# Mutating a nanobody against small ubiquitin-related modifier

The target is small ubiquitin-related modifier (SUMO) from Lophotrochozoa.

Target sequence: MSEEHKKDEKKDSEHINLKVSGQDGSVVLFKIKRHTPLRKLMQAYIDRTGAKKEQLRFRFDGSVINEDDTPAGLDMEDGDAIDAFQAQTGGGSN

Starting nanobody, numbered sequentially along the chain: EVQLVESGGGLVQAGGSLRLSCVASGIGSSIDFGAWYRQPPGNERDWVATIFDDVMMYADSVKGRFTVSRDNAKNTLYLQMNSLEPEDTATYYCWDFEKRIWGQGTLVTVSS

Folding the sequences together gives this model.
């Protein structure tokens, strides 16, 4: 289904734009390469907001994002949104 | 000891452009995880942009007008500011997240 332009490993110069929405309604704009691990986005967001890493979770399309996921691996597209939210209990995996 | 030194500020007309530089010096001087903040006169320091590896983040207030970038060979972080408005008038500071240090700041004044 999403097989149409499986290019060779080009240099990671292709960026997509993502939005991260906080529970307070804030939006932060990200520009990230499709093969960059999302932990880098998470770290940047955490440091911007001052939150503790263990207290914050990120979700895309209903599923929690793991640190080693990439935009390409999750089939993200330009303009997609990620939700950031505080963990209420220590139940999730990272 | 590592120091960050900002430069490139000055007086510019509204609609103009400036490029700010932040040079890191000292042992272990690379800037892998850096940010720009600004402090308008009489106000608190506000976040502007962050670069971490190849990830860039921007405050909504500078959307599409500012670009953060890095040149690791020169240990330099850049902020390209286009379409400047009087509201962009501030002292701009560089921040290194790993070393947890600020630069001394560079003043940008945008006149109408």

All structures and effects on binding described here are computed by a model, not measured in an experiment.

1. The first round makes S29A in the nanobody's CDR1, and predicted binding stays about the same. Neither the serine nor the alanine keeps up a contact with the target, so removing the hydroxyl appears to take nothing from the interface. The starting nanobody remains the best design so far.

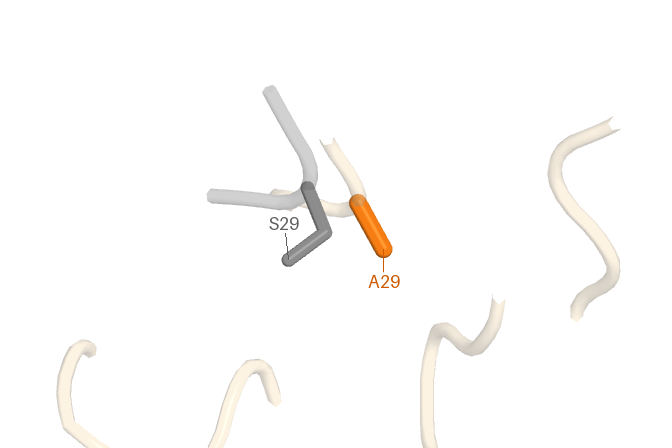
Close-up of S29A, with the old side chain in gray and the new one in orange; target residues are blue in the close-ups, but none is near enough to be drawn here. Throughout, dashed lines are the polar contacts of just the one model drawn; the text follows the consensus of the predictions, so the two can differ.

2. F97Y, in CDR3, leaves predicted binding essentially unchanged. The phenylalanine rests against the target's D47, whereas the tyrosine only grazes its neighbor in the helix, R48. Giving up the D47 contact at no clear cost suggests that it contributes little. The mutation is not kept.

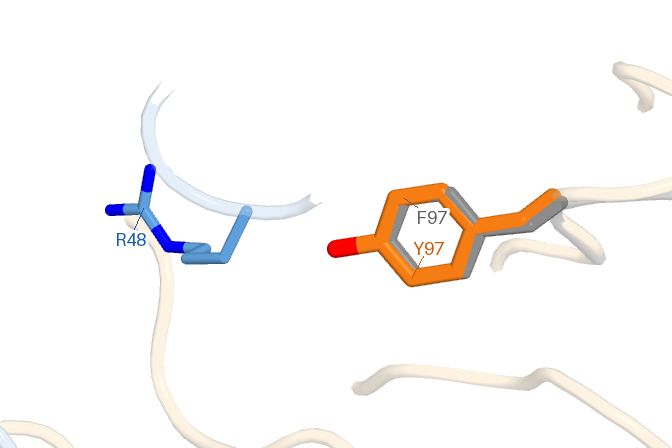
F97Y beside target R48, with the old binder laid onto the new pose.

3. D32N+M56L, a pair of mutations in CDR1 and CDR2, is predicted to boost binding. Binder position 32 has no lasting contact with the target as either aspartate or asparagine. At position 56, leucine does what methionine did: it lies against the target's K31 and shares a backbone-to-backbone hydrogen bond with it. Nearby, the binder's D54 gains a backbone hydrogen bond to target H15. The less flexible leucine may help settle CDR2, or removing the charge at position 32 may act indirectly, but neither mutation can be credited alone. Both are carried forward in the new best design so far.

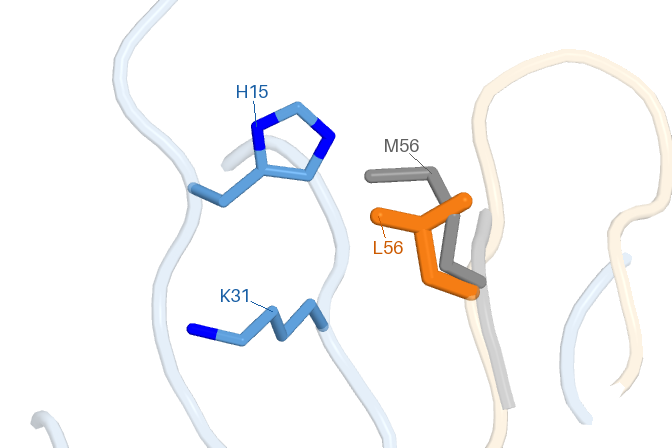
M56L with target residues H15 and K31.

4. With Y58S in CDR2, the nanobody is less likely to bind, by the model. The tyrosine pairs its backbone with that of target L29 and leans on target K31. The serine variant cannot be placed on the target with confidence, so its contacts are unknown. One plausible reading is that serine is too short to replace a ring lying along the hydrocarbon part of a lysine. Y58 stays.

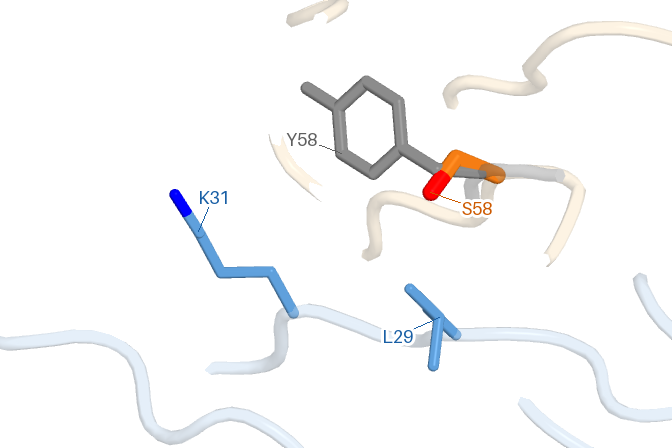
Y58S with target residues L29 and K31.

5. F33Y, in CDR1, brings a large predicted gain. The phenylalanine already sits against the target's D47, and tyrosine keeps that contact while adding a hydrogen bond to the same residue. The binder's framework residue Y37 also picks up a hydrogen bond to the backbone of target R48. A tyrosine hydroxyl is a good donor for a carboxylate, so the likely explanation is that D47 gains a polar partner without losing the ring. Y33 joins N32 and L56 in the best design so far.

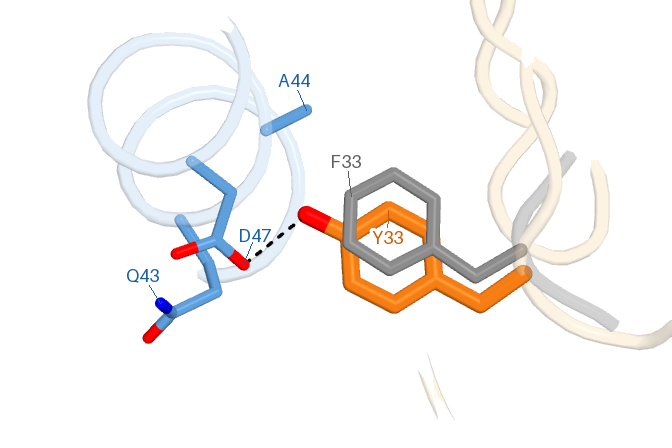
F33Y with target residues Q43, A44 and D47.

6. F52Y, in CDR2, makes no appreciable difference to predicted binding. Either ring lies against K40 and Q43 on the target's helix, and the added hydroxyl forms no new hydrogen bond with the target. Comparison with round 5 suggests that this substitution pays only where a partner is positioned to meet the hydroxyl. F52 is retained.

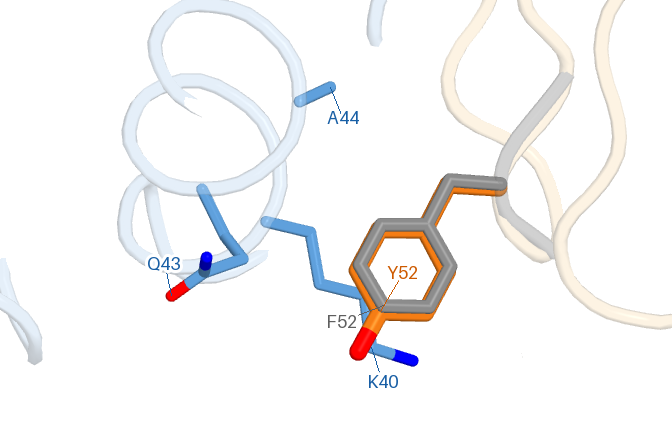
F52Y with target residues K40, Q43 and A44.

7. T50F, in CDR2, is predicted to diminish binding sharply. The threonine only brushes the target's A44, while the phenylalanine presses against A44, D47 and R48. Meanwhile, binder Y37 loses its hydrogen bond to the backbone of target R48, and binder M57 loses contact with target Y45. The ring probably needs more room than the site offers and wedges the surrounding surfaces apart. A residue can touch more of the target and still make the whole fit poorer. The mutation is dropped.

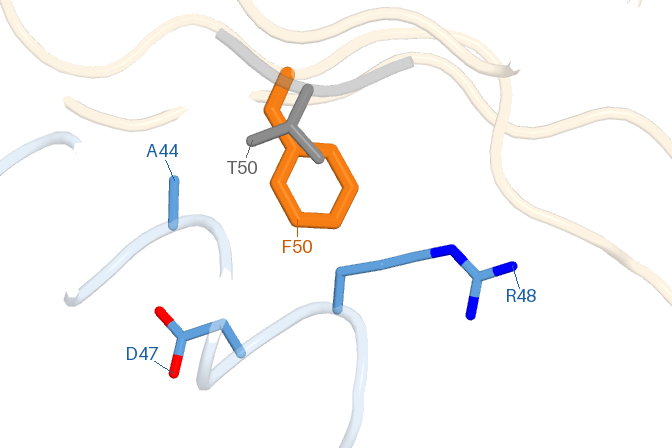
T50F with target residues A44, D47 and R48.

8. Y33L gives a large predicted loss. Where the tyrosine both lies against target D47 and hydrogen-bonds to it, leucine hardly reaches it. The link from binder Y37 to target R48 also disappears, as does that from binder M57 to target Y45. Taken with round 5, this suggests that position 33 benefits from both the reach of an aromatic ring and the hydroxyl at its tip, and leucine offers neither. The best design so far keeps Y33.

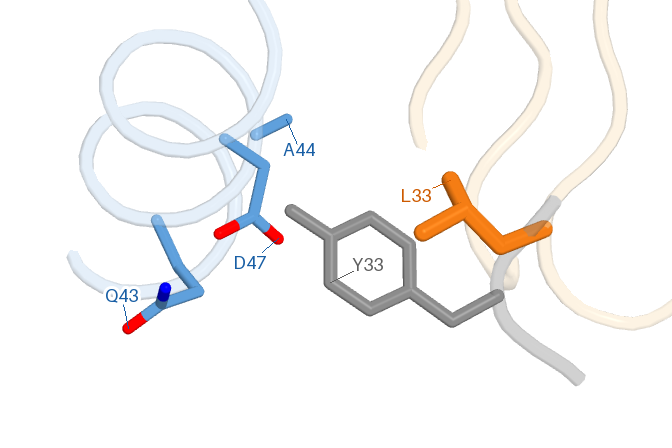
Y33L with target residues Q43, A44 and D47.

9. The next round tries Y58H, which is predicted to diminish binding. Histidine holds no stable contact with the target, giving up both the backbone hydrogen bond to L29 and the contact with K31. The binder's W47 and M57 also come away from target V28, and its Y37 loses the bond to target R48. The smaller, more polar ring seems unable to hold this part of CDR2 against the target's strand, so being aromatic is apparently not enough. The tyrosine is kept.

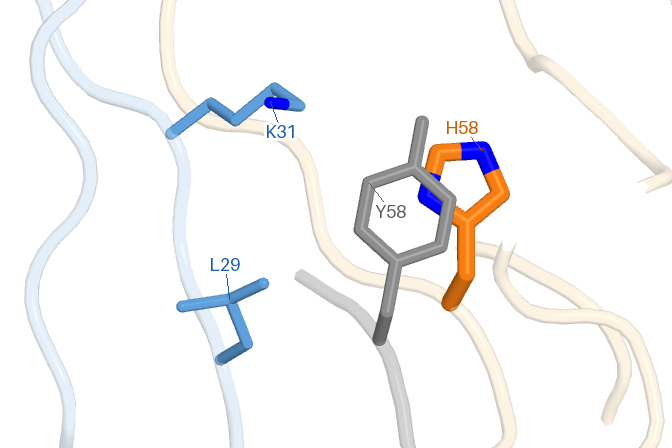
Y58H with target residues L29 and K31.

10. L56A+F97L makes the nanobody far less likely to bind, by the model. Alanine at position 56 preserves the backbone hydrogen bond with target K31 but no longer nestles against that residue, and leucine at position 97 loses touch with target D47. Elsewhere, the binder's Y37, D54 and M57 lose their links to the target's R48, H15 and Y45, respectively. Since position 97 gave up D47 harmlessly in round 2, the shortened side chain at 56 is a reasonable suspect, but this round cannot separate the two mutations. Neither is carried forward.

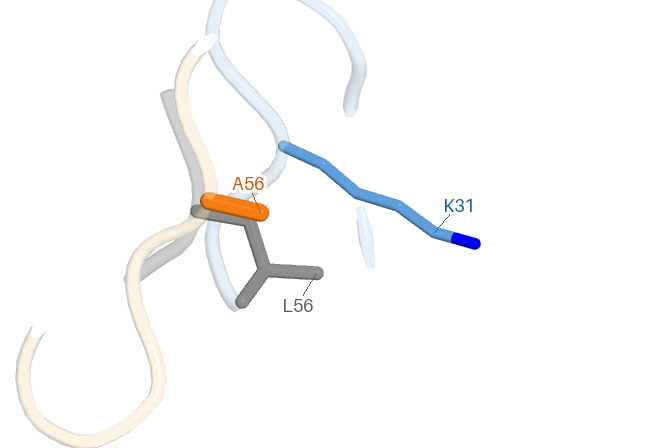
L56A with target residue K31.

11. For D54L, in CDR2, the result is a large predicted loss. In the best design so far, the aspartate makes a backbone hydrogen bond to target H15 and sits against target K33, with which it forms a salt bridge. The model finds no reliable placement for the leucine variant, so any explanation is tentative. Leucine cannot pair with a positive charge, and its greasy side chain is probably a poor match for these polar target loops. D54 stays.

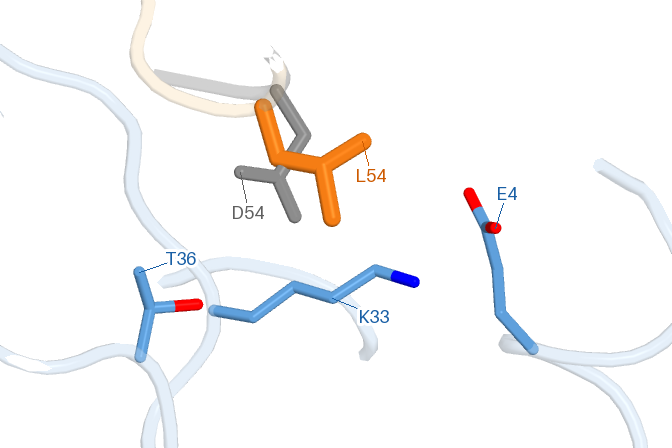
D54L with target residues E4, K33 and T36.

12. With D53E, also in CDR2, predicted binding holds about level. The aspartate lies against target K40 and forms a salt bridge with it. Glutamate, longer by a methylene group, keeps the salt bridge but not the close packing. The charge pairing may matter more than the exact fit, although no uncharged residue is tried here to test that. The design continues with D53.

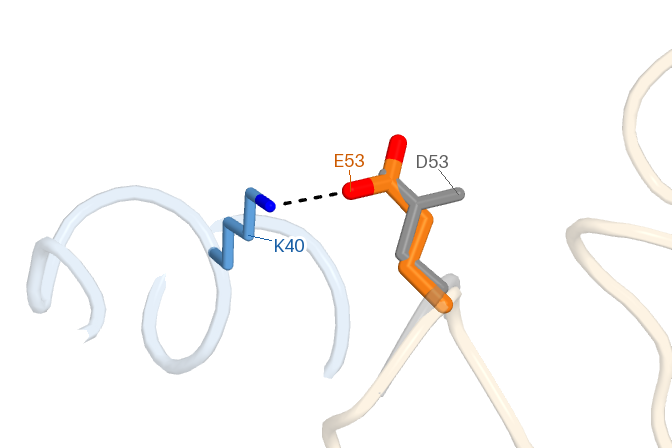
D53E with target residue K40.

13. F97N produces neither a clear predicted gain nor a loss. Asparagine makes only glancing contact with target D47, where the phenylalanine rested against it. The binder also loses the hydrogen bond from Y37 to target R48, the packing of D54 against target K33, and that of M57 against target Y45. These lost contacts do not explain the neutral result. They do suggest that the Y37 and M57 links, also missing in rounds 7, 8 and 10, cannot by themselves account for those large predicted losses. F97 remains, though the position looks tolerant.

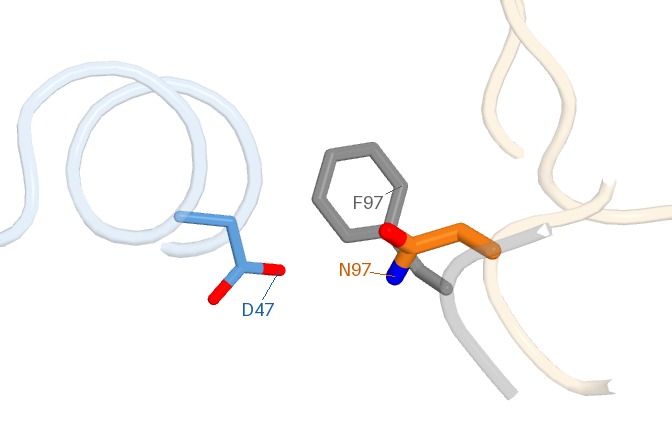
F97N with target residue D47.

14. M57Q, in CDR2, is predicted to diminish binding greatly. The methionine reaches between the target's strand and helix, touching V28, F30, A44, Y45 and R48. Glutamine still meets V28, F30 and R48 but loses A44 and Y45. Around it, binder Y58 loses its backbone pairing with target L29, binder W47 leaves target V28, and binder Y37 loses its bond to target R48. A likely cause is that a polar amide is costly to bury in this largely hydrophobic site and unsettles its neighbors. The mutation is set aside.

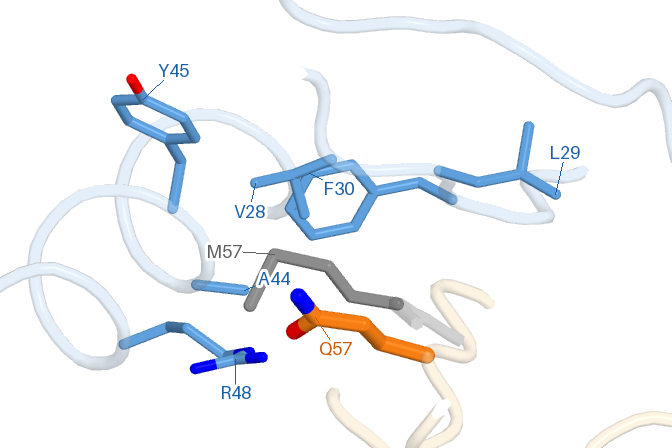
M57Q with target residues V28, L29, F30, A44, Y45 and R48.

15. Y58L leads to a predicted loss. Leucine maintains the backbone hydrogen bond with target L29 but not the contact with target K31, and binder D54 no longer packs against target K33. Backbone pairing alone therefore seems insufficient. Serine, histidine and leucine all fall short here, which points to a need for a large ring that can extend along the target's K31. The best design so far still carries Y58.

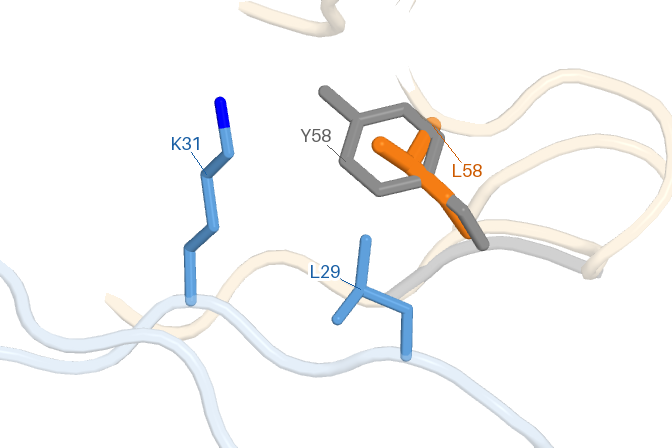
Y58L with target residues L29 and K31.

16. M57A makes the nanobody more likely to bind, by the model. Of the methionine's contacts with target V28, F30, A44, Y45 and R48, alanine retains only F30, so the contacts alone do not explain the predicted gain. Perhaps methionine fits with some strain, or pays a price for fixing its flexible chain in place, while a small nonpolar residue lets the surfaces settle together. That would also fit round 14, since glutamine keeps most of the bulk and flexibility and adds polarity. A57 is carried forward in the new best design so far.

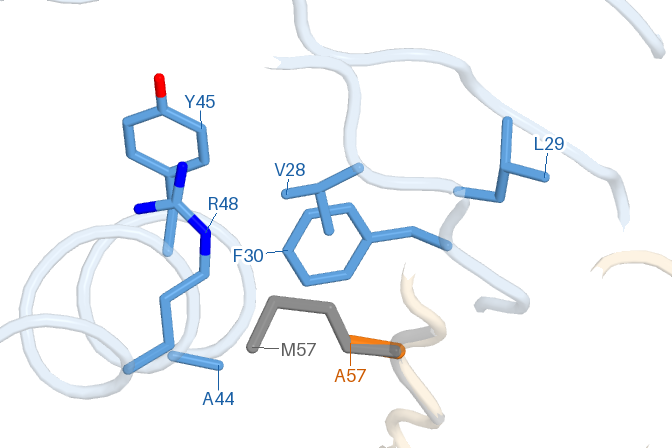
M57A with target residues V28, L29, F30, A44, Y45 and R48.

17. T50A leaves the nanobody about as likely to bind as before, by the model. The threonine's faint contact with target A44 disappears. Binder V55 gains a contact with target L41, while binder Y33 loses a hydrogen bond to the backbone of target Q43 that it makes in the best design so far. These shifts may offset each other, or each may be minor. Together with round 7, the result suggests that position 50 mainly needs to stay small. The mutation is not adopted.

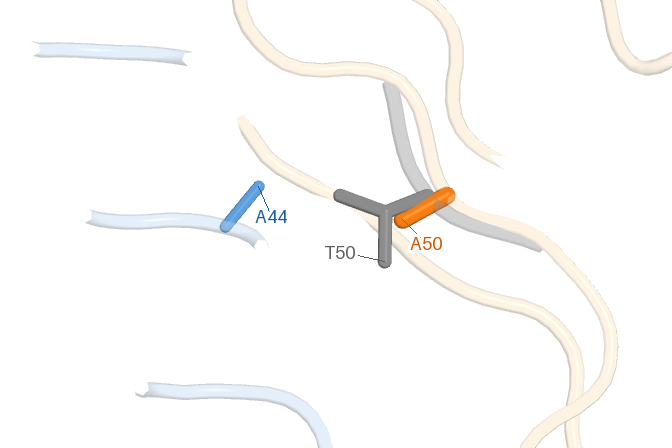
T50A with target residue A44.

The best design overall is the one from round 16, D32N+F33Y+M56L+M57A. By the model, it is far more likely to bind than the starting nanobody, and its interface is predicted with confidence.

Final sequence: EVQLVESGGGLVQAGGSLRLSCVASGIGSSINYGAWYRQPPGNERDWVATIFDDVLAYADSVKGRFTVSRDNAKNTLYLQMNSLEPEDTATYYCWDFEKRIWGQGTLVTVSS

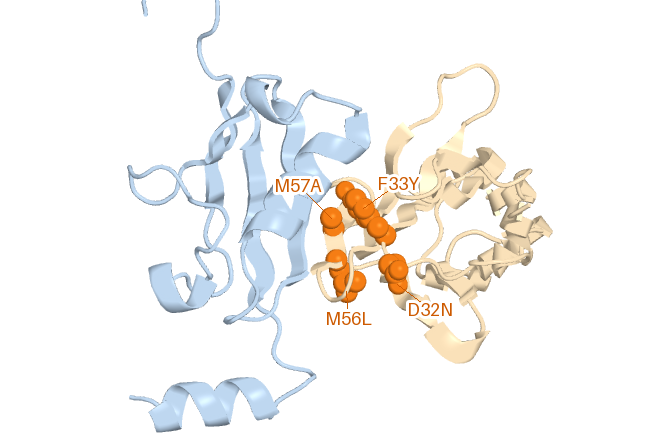
The whole final complex, with the target in pale blue, the binder in pale orange and the side chains that differ from the start as orange spheres.

Against this target, the predictions favor a binder that pairs its CDR2 backbone with the target's strand while covering the adjacent helix. Along the strand, binder L56 and Y58 hydrogen-bond to the backbones of target K31 and L29, and both lie against K31. Tyrosine is preferred at 58 over every alternative tried. Leucine appears to suit 56, though it is only ever changed alongside another position. Binder V55 and W47 add hydrophobic contacts on the same strand but are untested. At 57, facing target F30, the model prefers small, nonpolar alanine.

On the helix, the clearest predicted gain comes from tyrosine at binder position 33, which offers target D47 both a ring and a hydrogen bond. Phenylalanine and tyrosine serve about equally at 52. Acidic binder residues appear to suit the nearby lysine-rich surface: aspartate or glutamate at 53 for target K40, and aspartate at 54 for the target loops around H15, K33 and T36. Binder positions 29 and 97 tolerate the single mutations tried.

The predictions argue against a bulky ring at binder position 50, a polar side chain such as glutamine at 57, leucine at 33 or 54, smaller replacements for Y58, and the combination L56A+F97L. They favor side chains that match the room and polarity of their site, even when those side chains touch less of the target.